# Minibinder substitutions against a Bacilli helix-turn-helix protein

Target, a helix-turn-helix protein from Bacilli: MTKRKKMSKNDRISQMGKQLSGLRNKERLTIEELAEKLDVSSRMIYNYENGYNVISIEVIVKMYERKVFKDRTLEELADIFIIQIYK

Starting minibinder: MKLTEKEAEKFVKELVADIEKNILKELLKNFEEGFSKNASEKEKKLVQIALRILIKSPLEEKGIKNPEAFELGFKVMKKYFIKLAKQ

Computed backbone of the complex, before any changes:
Amino acid sequence: MTKRKKMSKNDRISQMGKQLSGLRNKERLTIEELAEKLDVSSRMIYNYENGYNVISIEVIVKMYERKVFKDRTLEELADIFIIQIYK
Amino acid sequence: MKLTEKEAEKFVKELVADIEKNILKELLKNFEEGFSKNASEKEKKLVQIALRILIKSPLEEKGIKNPEAFELGFKVMKKYFIKLAKQ
Repeated sequence: MTKRKKMSKNDRISQMGKQLSGLRNKERLTIEELAEKLDVSSRMIYNYENGYNVISIEVIVKMYERKVFKDRTLEELADIFIIQIYK
Repeated sequence: MKLTEKEAEKFVKELVADIEKNILKELLKNFEEGFSKNASEKEKKLVQIALRILIKSPLEEKGIKNPEAFELGFKVMKKYFIKLAKQ
């Protein structure tokens, strides 16, 4: 269980992780399946979804290039995974 | 209404100053990767899209909605972020 201070400190990054989890579930992908599509470890997807790491621009570009989330544009992915943590 | 370069520089500095310090560091890391000569064309595009979103919404909140202002704000923001990333 994460400490209360850690969860409160990372609320914005955690919200990004929840958005990733929501998008993954909408596509009906397991964590392992998403990791395979993005060429990262399953541990890394777990870390992204739980707000332990900020999602790198390289991974965001792979989401777009490989159409992991279908018709989402670079603009939409930038808004979801870059801008919302800094608003 | 029209935005001058001096007004844009002041606006950008104030916008950046309002970003929480640890979050700003993460943002600059992502932008530094996208500004590097090793970045792919789509990584460069993603970062520039993110910068345009970052500046457009606060300008719109101030009632500044013309394309010339968005472009000037983007150029000033990009220059400032490159400067900050080198520090």

All structures and binding effects here were computed and would need confirming by experiment.

## Round 1: binder Gln48 and Ile53

Aspartate in place of Gln48, with methionine in place of Ile53, drew a prediction of better binding than the start. Both sat in the binder's third helix, and position 48 had no stable target contact with either residue. Ile53 had rested on target Ile83, while the longer, flexible methionine also reached target Asp79. Binder Phe31 gained packing against target Ile82. Broader packing may have helped, though neither substitution was tested alone. The pair became the current lead.

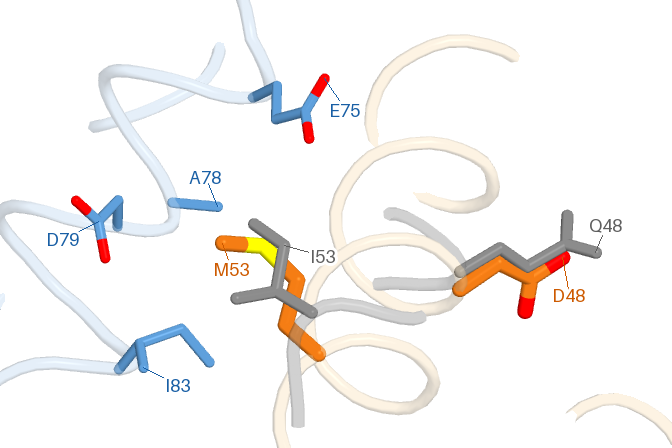
Methionine in place of Ile53 and aspartate in place of Gln48, with target Glu75, Ala78, Asp79 and Ile83 (old side chains gray, new ones orange, target residues blue). Only one of the repeated predictions is pictured each time, with dashes for its possible hydrogen bonds; only those that persist from model to model count as bonds in the text.

## Round 2: binder Ile23 and Leu54

With proline in place of Ile23 and arginine in place of Leu54, the binder was expected to hold the target less tightly than the current lead. In the loop, proline kept isoleucine's contact with target Tyr86 and added Arg12 and Lys87. In helix 3, arginine traded leucine's packing on target Ile83 and Tyr86 for a hydrogen bond to the Tyr86 backbone. New polar contacts, including a salt bridge from binder Glu26 to target Arg12, may not have repaid that lost hydrophobic packing. Both substitutions were dropped.

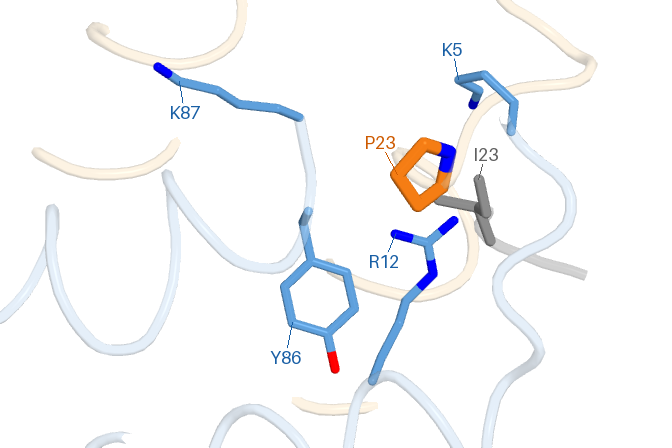
Proline in place of Ile23, with the old binder overlaid on the new pose, near target Lys5, Arg12, Tyr86 and Lys87.

## Round 3: binder Glu43

Aspartate in place of Glu43 came out as a large loss for predicted binding. From helix 3, glutamate had lain against target Ile57 and Val61. Aspartate, with the same charge but one methylene fewer, touched only Ile57. This suggested that reaching Val61 mattered, and Glu43 stayed.

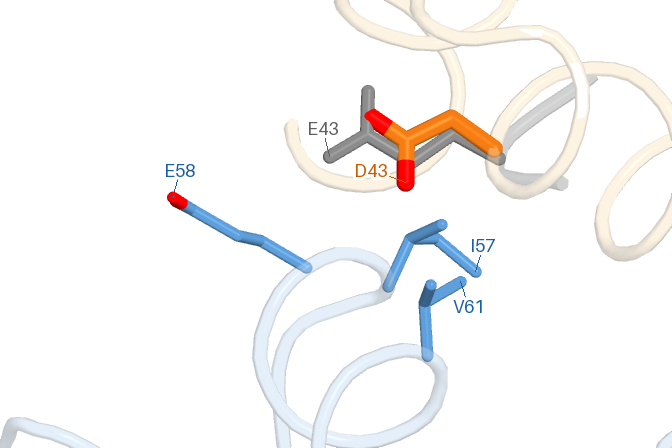
Aspartate in place of Glu43, beside target Ile57, Glu58 and Val61.

## Round 4: binder Lys21

Evaluating glutamate in place of Lys21 suggested essentially unchanged binding. Neither side chain at this helix 1 position engaged the target consistently, which probably explained why a charge reversal mattered so little. The current lead was retained.

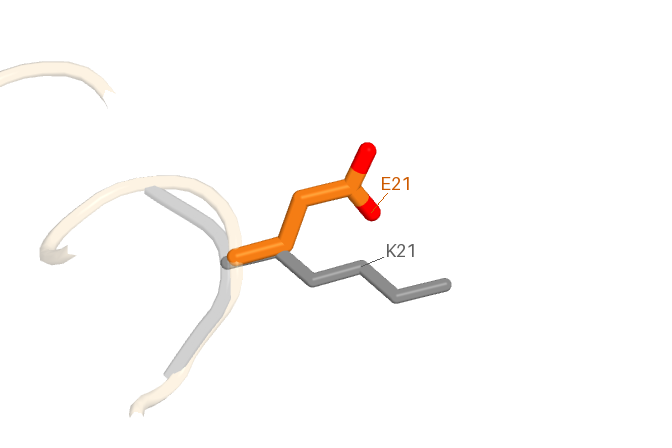
Glutamate in place of Lys21, with the old binder overlaid on the new pose and no target residue near enough to draw.

## Round 5: binder Glu43

With tyrosine in place of Glu43, affinity was estimated to be far lower than that of the current lead. The ring met target Ile57 and Glu58 but missed Val61, and binder Val47 lost its contact with Ile57. A bulky side chain had now given up the same Val61 contact as a short one, pointing to shape rather than size alone. Tyrosine was discarded.

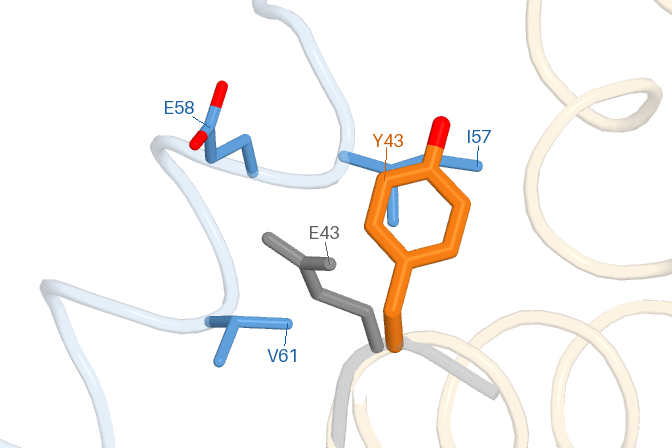
Tyrosine in place of Glu43, beside target Ile57, Glu58 and Val61.

## Round 6: binder Ile23

For glycine in place of Ile23, the computed verdict was better binding. This loop position gave up its packing on target Tyr86 and merely grazed target Lys9. However, binder Asp18 now packed against Tyr86 and hydrogen-bonded to it, while binder Leu24 gained target Ile85. Removing the side chain and freeing the backbone plausibly let these neighbours settle into better positions. This design became the current lead.

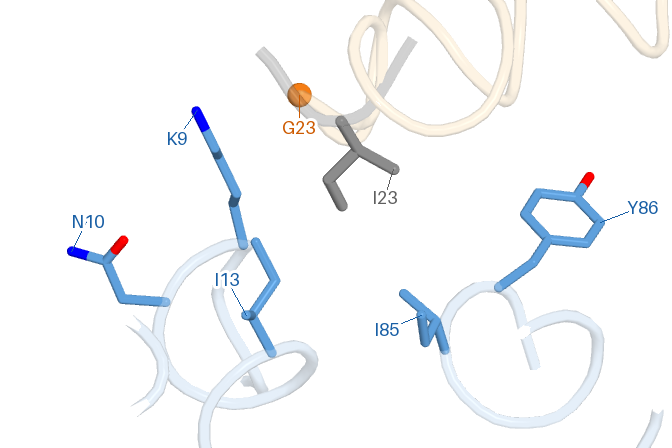
Glycine in place of Ile23, near target Lys9, Asn10, Ile13, Ile85 and Tyr86.

## Round 7: binder Leu24 and Glu43

After isoleucine in place of Leu24 and methionine in place of Glu43, the binder was predicted to bind less tightly. Isoleucine kept the loop's contacts with target Ile85 and Tyr86 and added Lys9. Methionine, unbranched like glutamate, preserved packing on target Ile57, Glu58 and Val61. Binder Glu26 gained a salt bridge to target Lys9 but lost its hydrogen bond to the backbone of target Val54. That exchange may have been costly, but the contacts did not single out either substitution. Neither was kept.

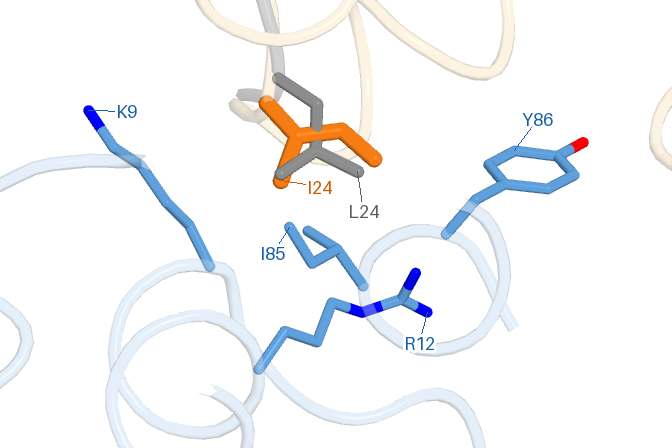
Isoleucine in place of Leu24, near target Lys9, Arg12, Ile85 and Tyr86.

## Round 8: binder Glu26 and Ala50

Serine in place of Glu26, together with valine in place of Ala50, read as a loss for modelled binding. From helix 2, glutamate had packed on target Val54 and hydrogen-bonded to its backbone, whereas the short serine hardly reached it. In helix 3, valine sat on target Ile82 as alanine had, finding no new partner for its extra bulk. The missing Glu26 interactions were the likelier cause, although crowding by valine could not be excluded. The pair was set aside.

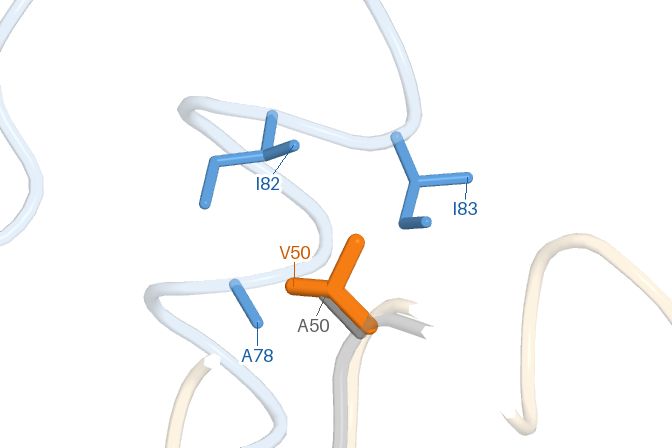
Valine in place of Ala50, beside target Ala78, Ile82 and Ile83.

## Round 9: binder Glu26, Leu46 and Met53

Modelling methionine in place of Glu26, methionine in place of Leu46 and histidine in place of Met53 suggested much poorer binding. Met26 still touched target Val54 but had no carboxylate to accept its backbone hydrogen bond. Leu46, in helix 3, had filled a hydrophobic patch formed by target Ile57, Ile60, Val61, Leu74, Ala78 and Ile82, and methionine there lost Ile57. His53 kept target Ile83 but lost Asp79. Any of these losses could have contributed, and the current lead stood.

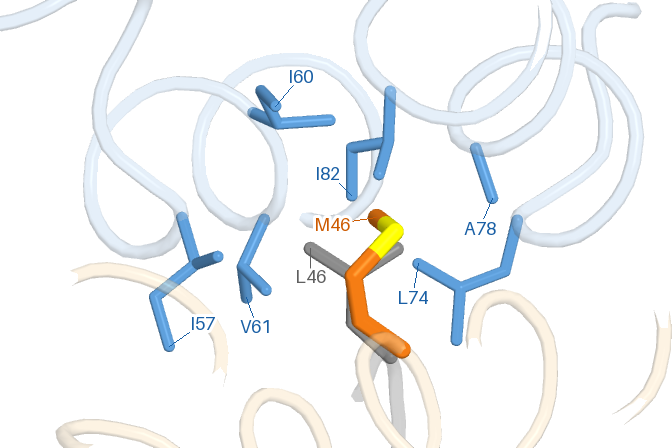
Methionine in place of Leu46, among target Ile57, Ile60, Val61, Leu74, Ala78 and Ile82.

## Round 10: binder Leu24

The variant with phenylalanine in place of Leu24 had a lower estimated affinity than the current lead. The ring retained target Ile85 and Tyr86 and added Lys9 and Arg12, while the backbone of binder Gly23 hydrogen-bonded to Lys9. These added contacts did not explain the decline. As with isoleucine earlier, touching more of the target brought no predicted benefit, and Leu24 remained.

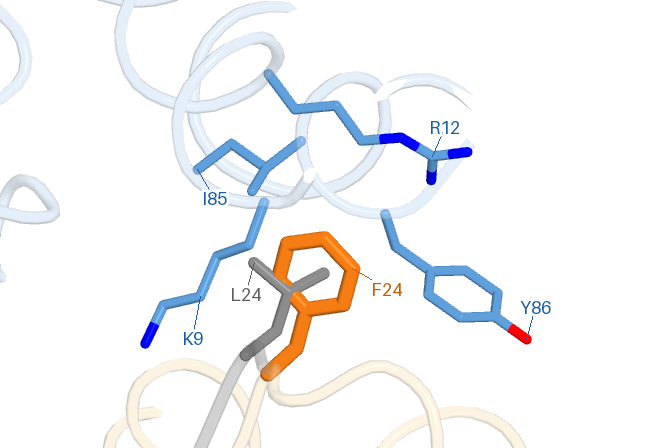
Phenylalanine in place of Leu24, near target Lys9, Arg12, Ile85 and Tyr86.

## Round 11: binder Glu43 and Leu46

Leucine in place of Glu43, with methionine in place of Leu46, drew a prediction of far worse binding. The branched leucine touched target Ile57 but let go of Glu58 and Val61. This time Met46 kept all of Leu46's partners, and binder Phe31 gained target Ile57. The pattern pointed toward position 43, echoing the earlier losses of Val61, but methionine's share was not separated out. Both were dropped.

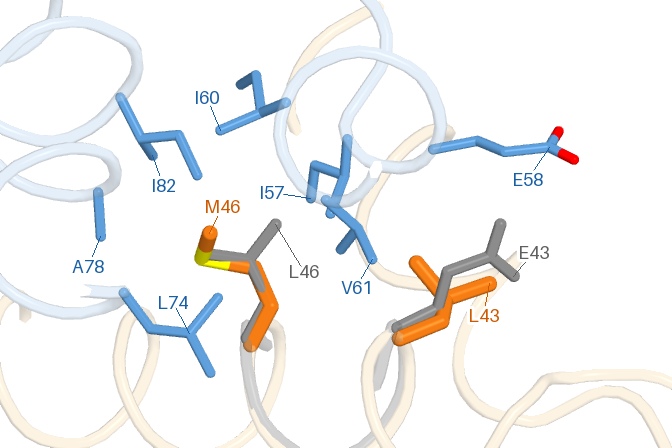
Leucine in place of Glu43 and methionine in place of Leu46, with target Ile57, Glu58, Ile60, Val61, Leu74, Ala78 and Ile82.

## Round 12: binder Asn30

With phenylalanine in place of Asn30, the binder was expected to grip the target less tightly. The helix 2 asparagine had hydrogen-bonded to the backbone of target Ile55 and packed on Ile57. The ring contacted target Ser56, Ile57 and Ile82 but could not make that bond. Binder Leu15 and Asp18 also came away from target Tyr86, while binder Asn22 and Glu26 made new polar contacts with target Arg12. The bulkier residue seemed to have disturbed the wider fit, and it was not kept.

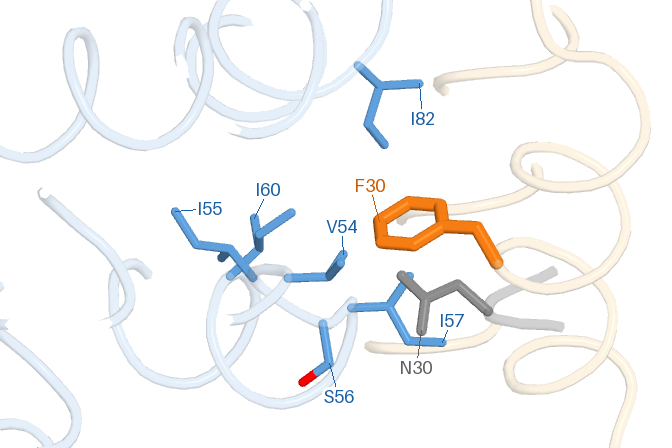
Phenylalanine in place of Asn30, near target Val54, Ile55, Ser56, Ile57, Ile60 and Ile82.

## Round 13: binder Asn22 and Glu43

Glutamine in place of Asn22, alongside histidine in place of Glu43, amounted to a large loss for computed binding. In helix 1, glutamine maintained the hydrogen bond to target Arg12 and also touched Tyr86. Histidine held only target Ile57, losing Glu58 and Val61. Binder Glu26 and Asn30 lost their hydrogen bonds to the target backbone as well. Earlier results made histidine the likelier cause, and the pair was discarded.

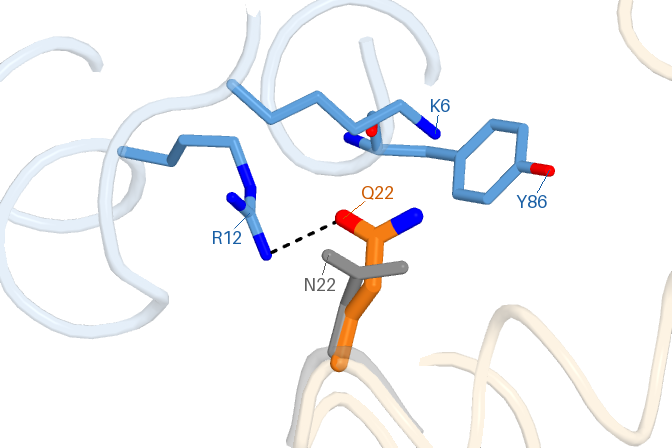
Glutamine in place of Asn22, near target Lys6, Arg12 and Tyr86.

## Round 14: binder Asn30

Assessing arginine in place of Asn30 suggested poorer binding. Arginine hydrogen-bonded to the backbones of target Ile55 and Phe81, but its packing moved from Ile57 to Val54. Binder Glu26 lost its bond to the Val54 backbone, and binder Leu27 took up packing on target Tyr86 as Asp18 lost it. Like phenylalanine, this larger residue apparently unsettled other contacts, even with the Ile55 bond intact. Asn30 stayed.

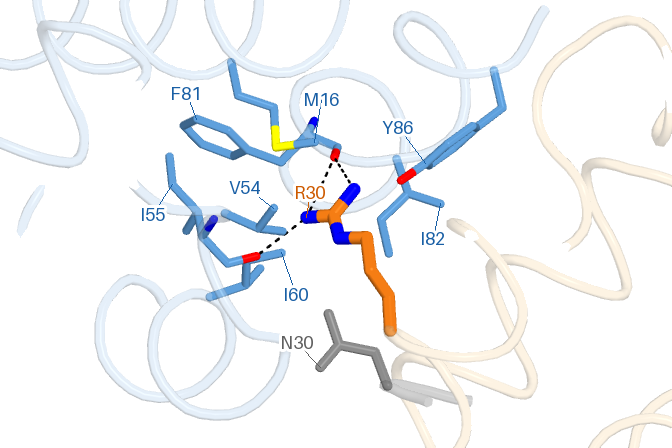
Arginine in place of Asn30, near target Met16, Val54, Ile55, Ile60, Phe81, Ile82 and Tyr86.

## Round 15: binder Asn22, Pro58 and Glu61

With glutamine in place of Asn22, glycine in place of Pro58 and aspartate in place of Glu61, estimated affinity was higher than that of the current lead. Glutamine preserved the hydrogen bond to target Arg12. Binder positions 58 and 61, in helix 3, had no lasting target contact before or after, but binder Ser57 gained a hydrogen bond to target Lys87. Removing the rigid proline next door may have allowed this, although no substitution could be credited alone. All three were carried forward.

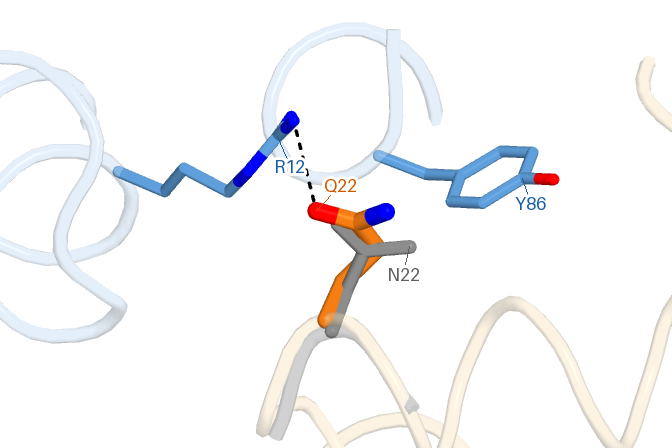
Glutamine in place of Asn22, beside target Arg12 and Tyr86.

## Round 16: binder Leu24, Gly34 and Lys42

For isoleucine in place of Leu24, phenylalanine in place of Gly34 and tryptophan in place of Lys42, the computed verdict was worse binding. Isoleucine lost leucine's contact with target Ile13. In helix 2, Phe34 pressed on target Ile57, which glycine had only brushed. In helix 3, Trp42 added target Glu65 and Leu74 to lysine's partners, Val61 and Tyr64. Meanwhile, binder Glu26, Leu27 and Asn30 lost contacts with target Asn53, Ile82 and the Ile55 backbone, respectively. The added bulk may have displaced helix 2. None of the three was adopted.

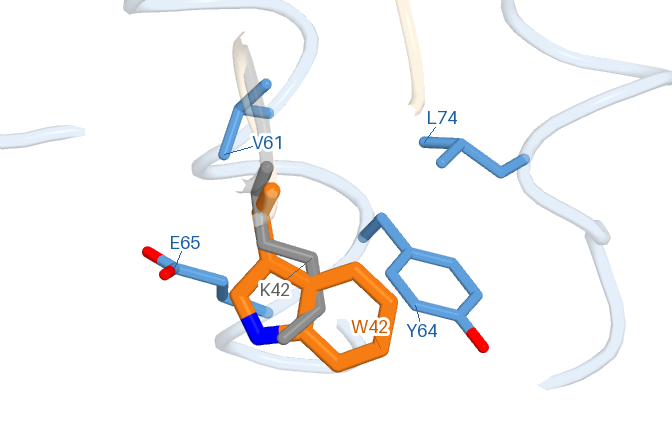
Tryptophan in place of Lys42, near target Val61, Tyr64, Glu65 and Leu74.

## The final design

The best design came from round 15 and carried Gln22, Gly23, Asp48, Met53, Gly58 and Asp61. It was predicted to bind far better than the start, with a confidently modelled interface.

Final sequence: MKLTEKEAEKFVKELVADIEKQGLKELLKNFEEGFSKNASEKEKKLVDIALRMLIKSGLEDKGIKNPEAFELGFKVMKKYFIKLAKQ

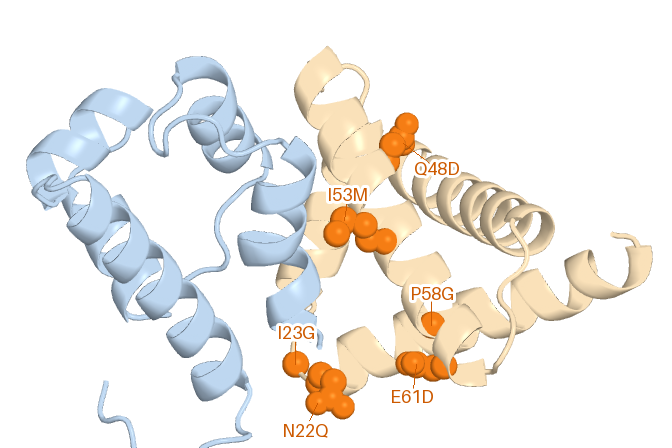
The whole final complex, with the target pale blue, the binder pale orange and side chains differing from the start as orange spheres.

## What the target wanted

The predictions favored hydrophobic side chains on the target's helical face. Binder Leu46 filled the central patch, supported by Leu27, Phe31 and Ala50 on target Ile82, and by Met53 and Leu54 on target Ile83. At binder position 43, they favored glutamate reaching target Val61, despite the like charge of target Glu58 nearby. Every design that lost this contact through a substitution there fared far worse, while the methionine design that kept it declined less.

Around target Ile85 and Tyr86, the models preferred binder Leu24 beside a flexible Gly23, with Asp18 hydrogen-bonding to the tyrosine. Along the target loop, they favored the polar side chains of binder Glu26 and compact Asn30, bonded to the backbones of target Val54 and Ile55. Binder Gln22 and Ser57 added hydrogen bonds to target Arg12 and Lys87.

The predictions argued against bulky residues at binder positions 24 and 30, against replacing Glu43, and against gaining contacts at the expense of the hydrogen bonds to the target loop.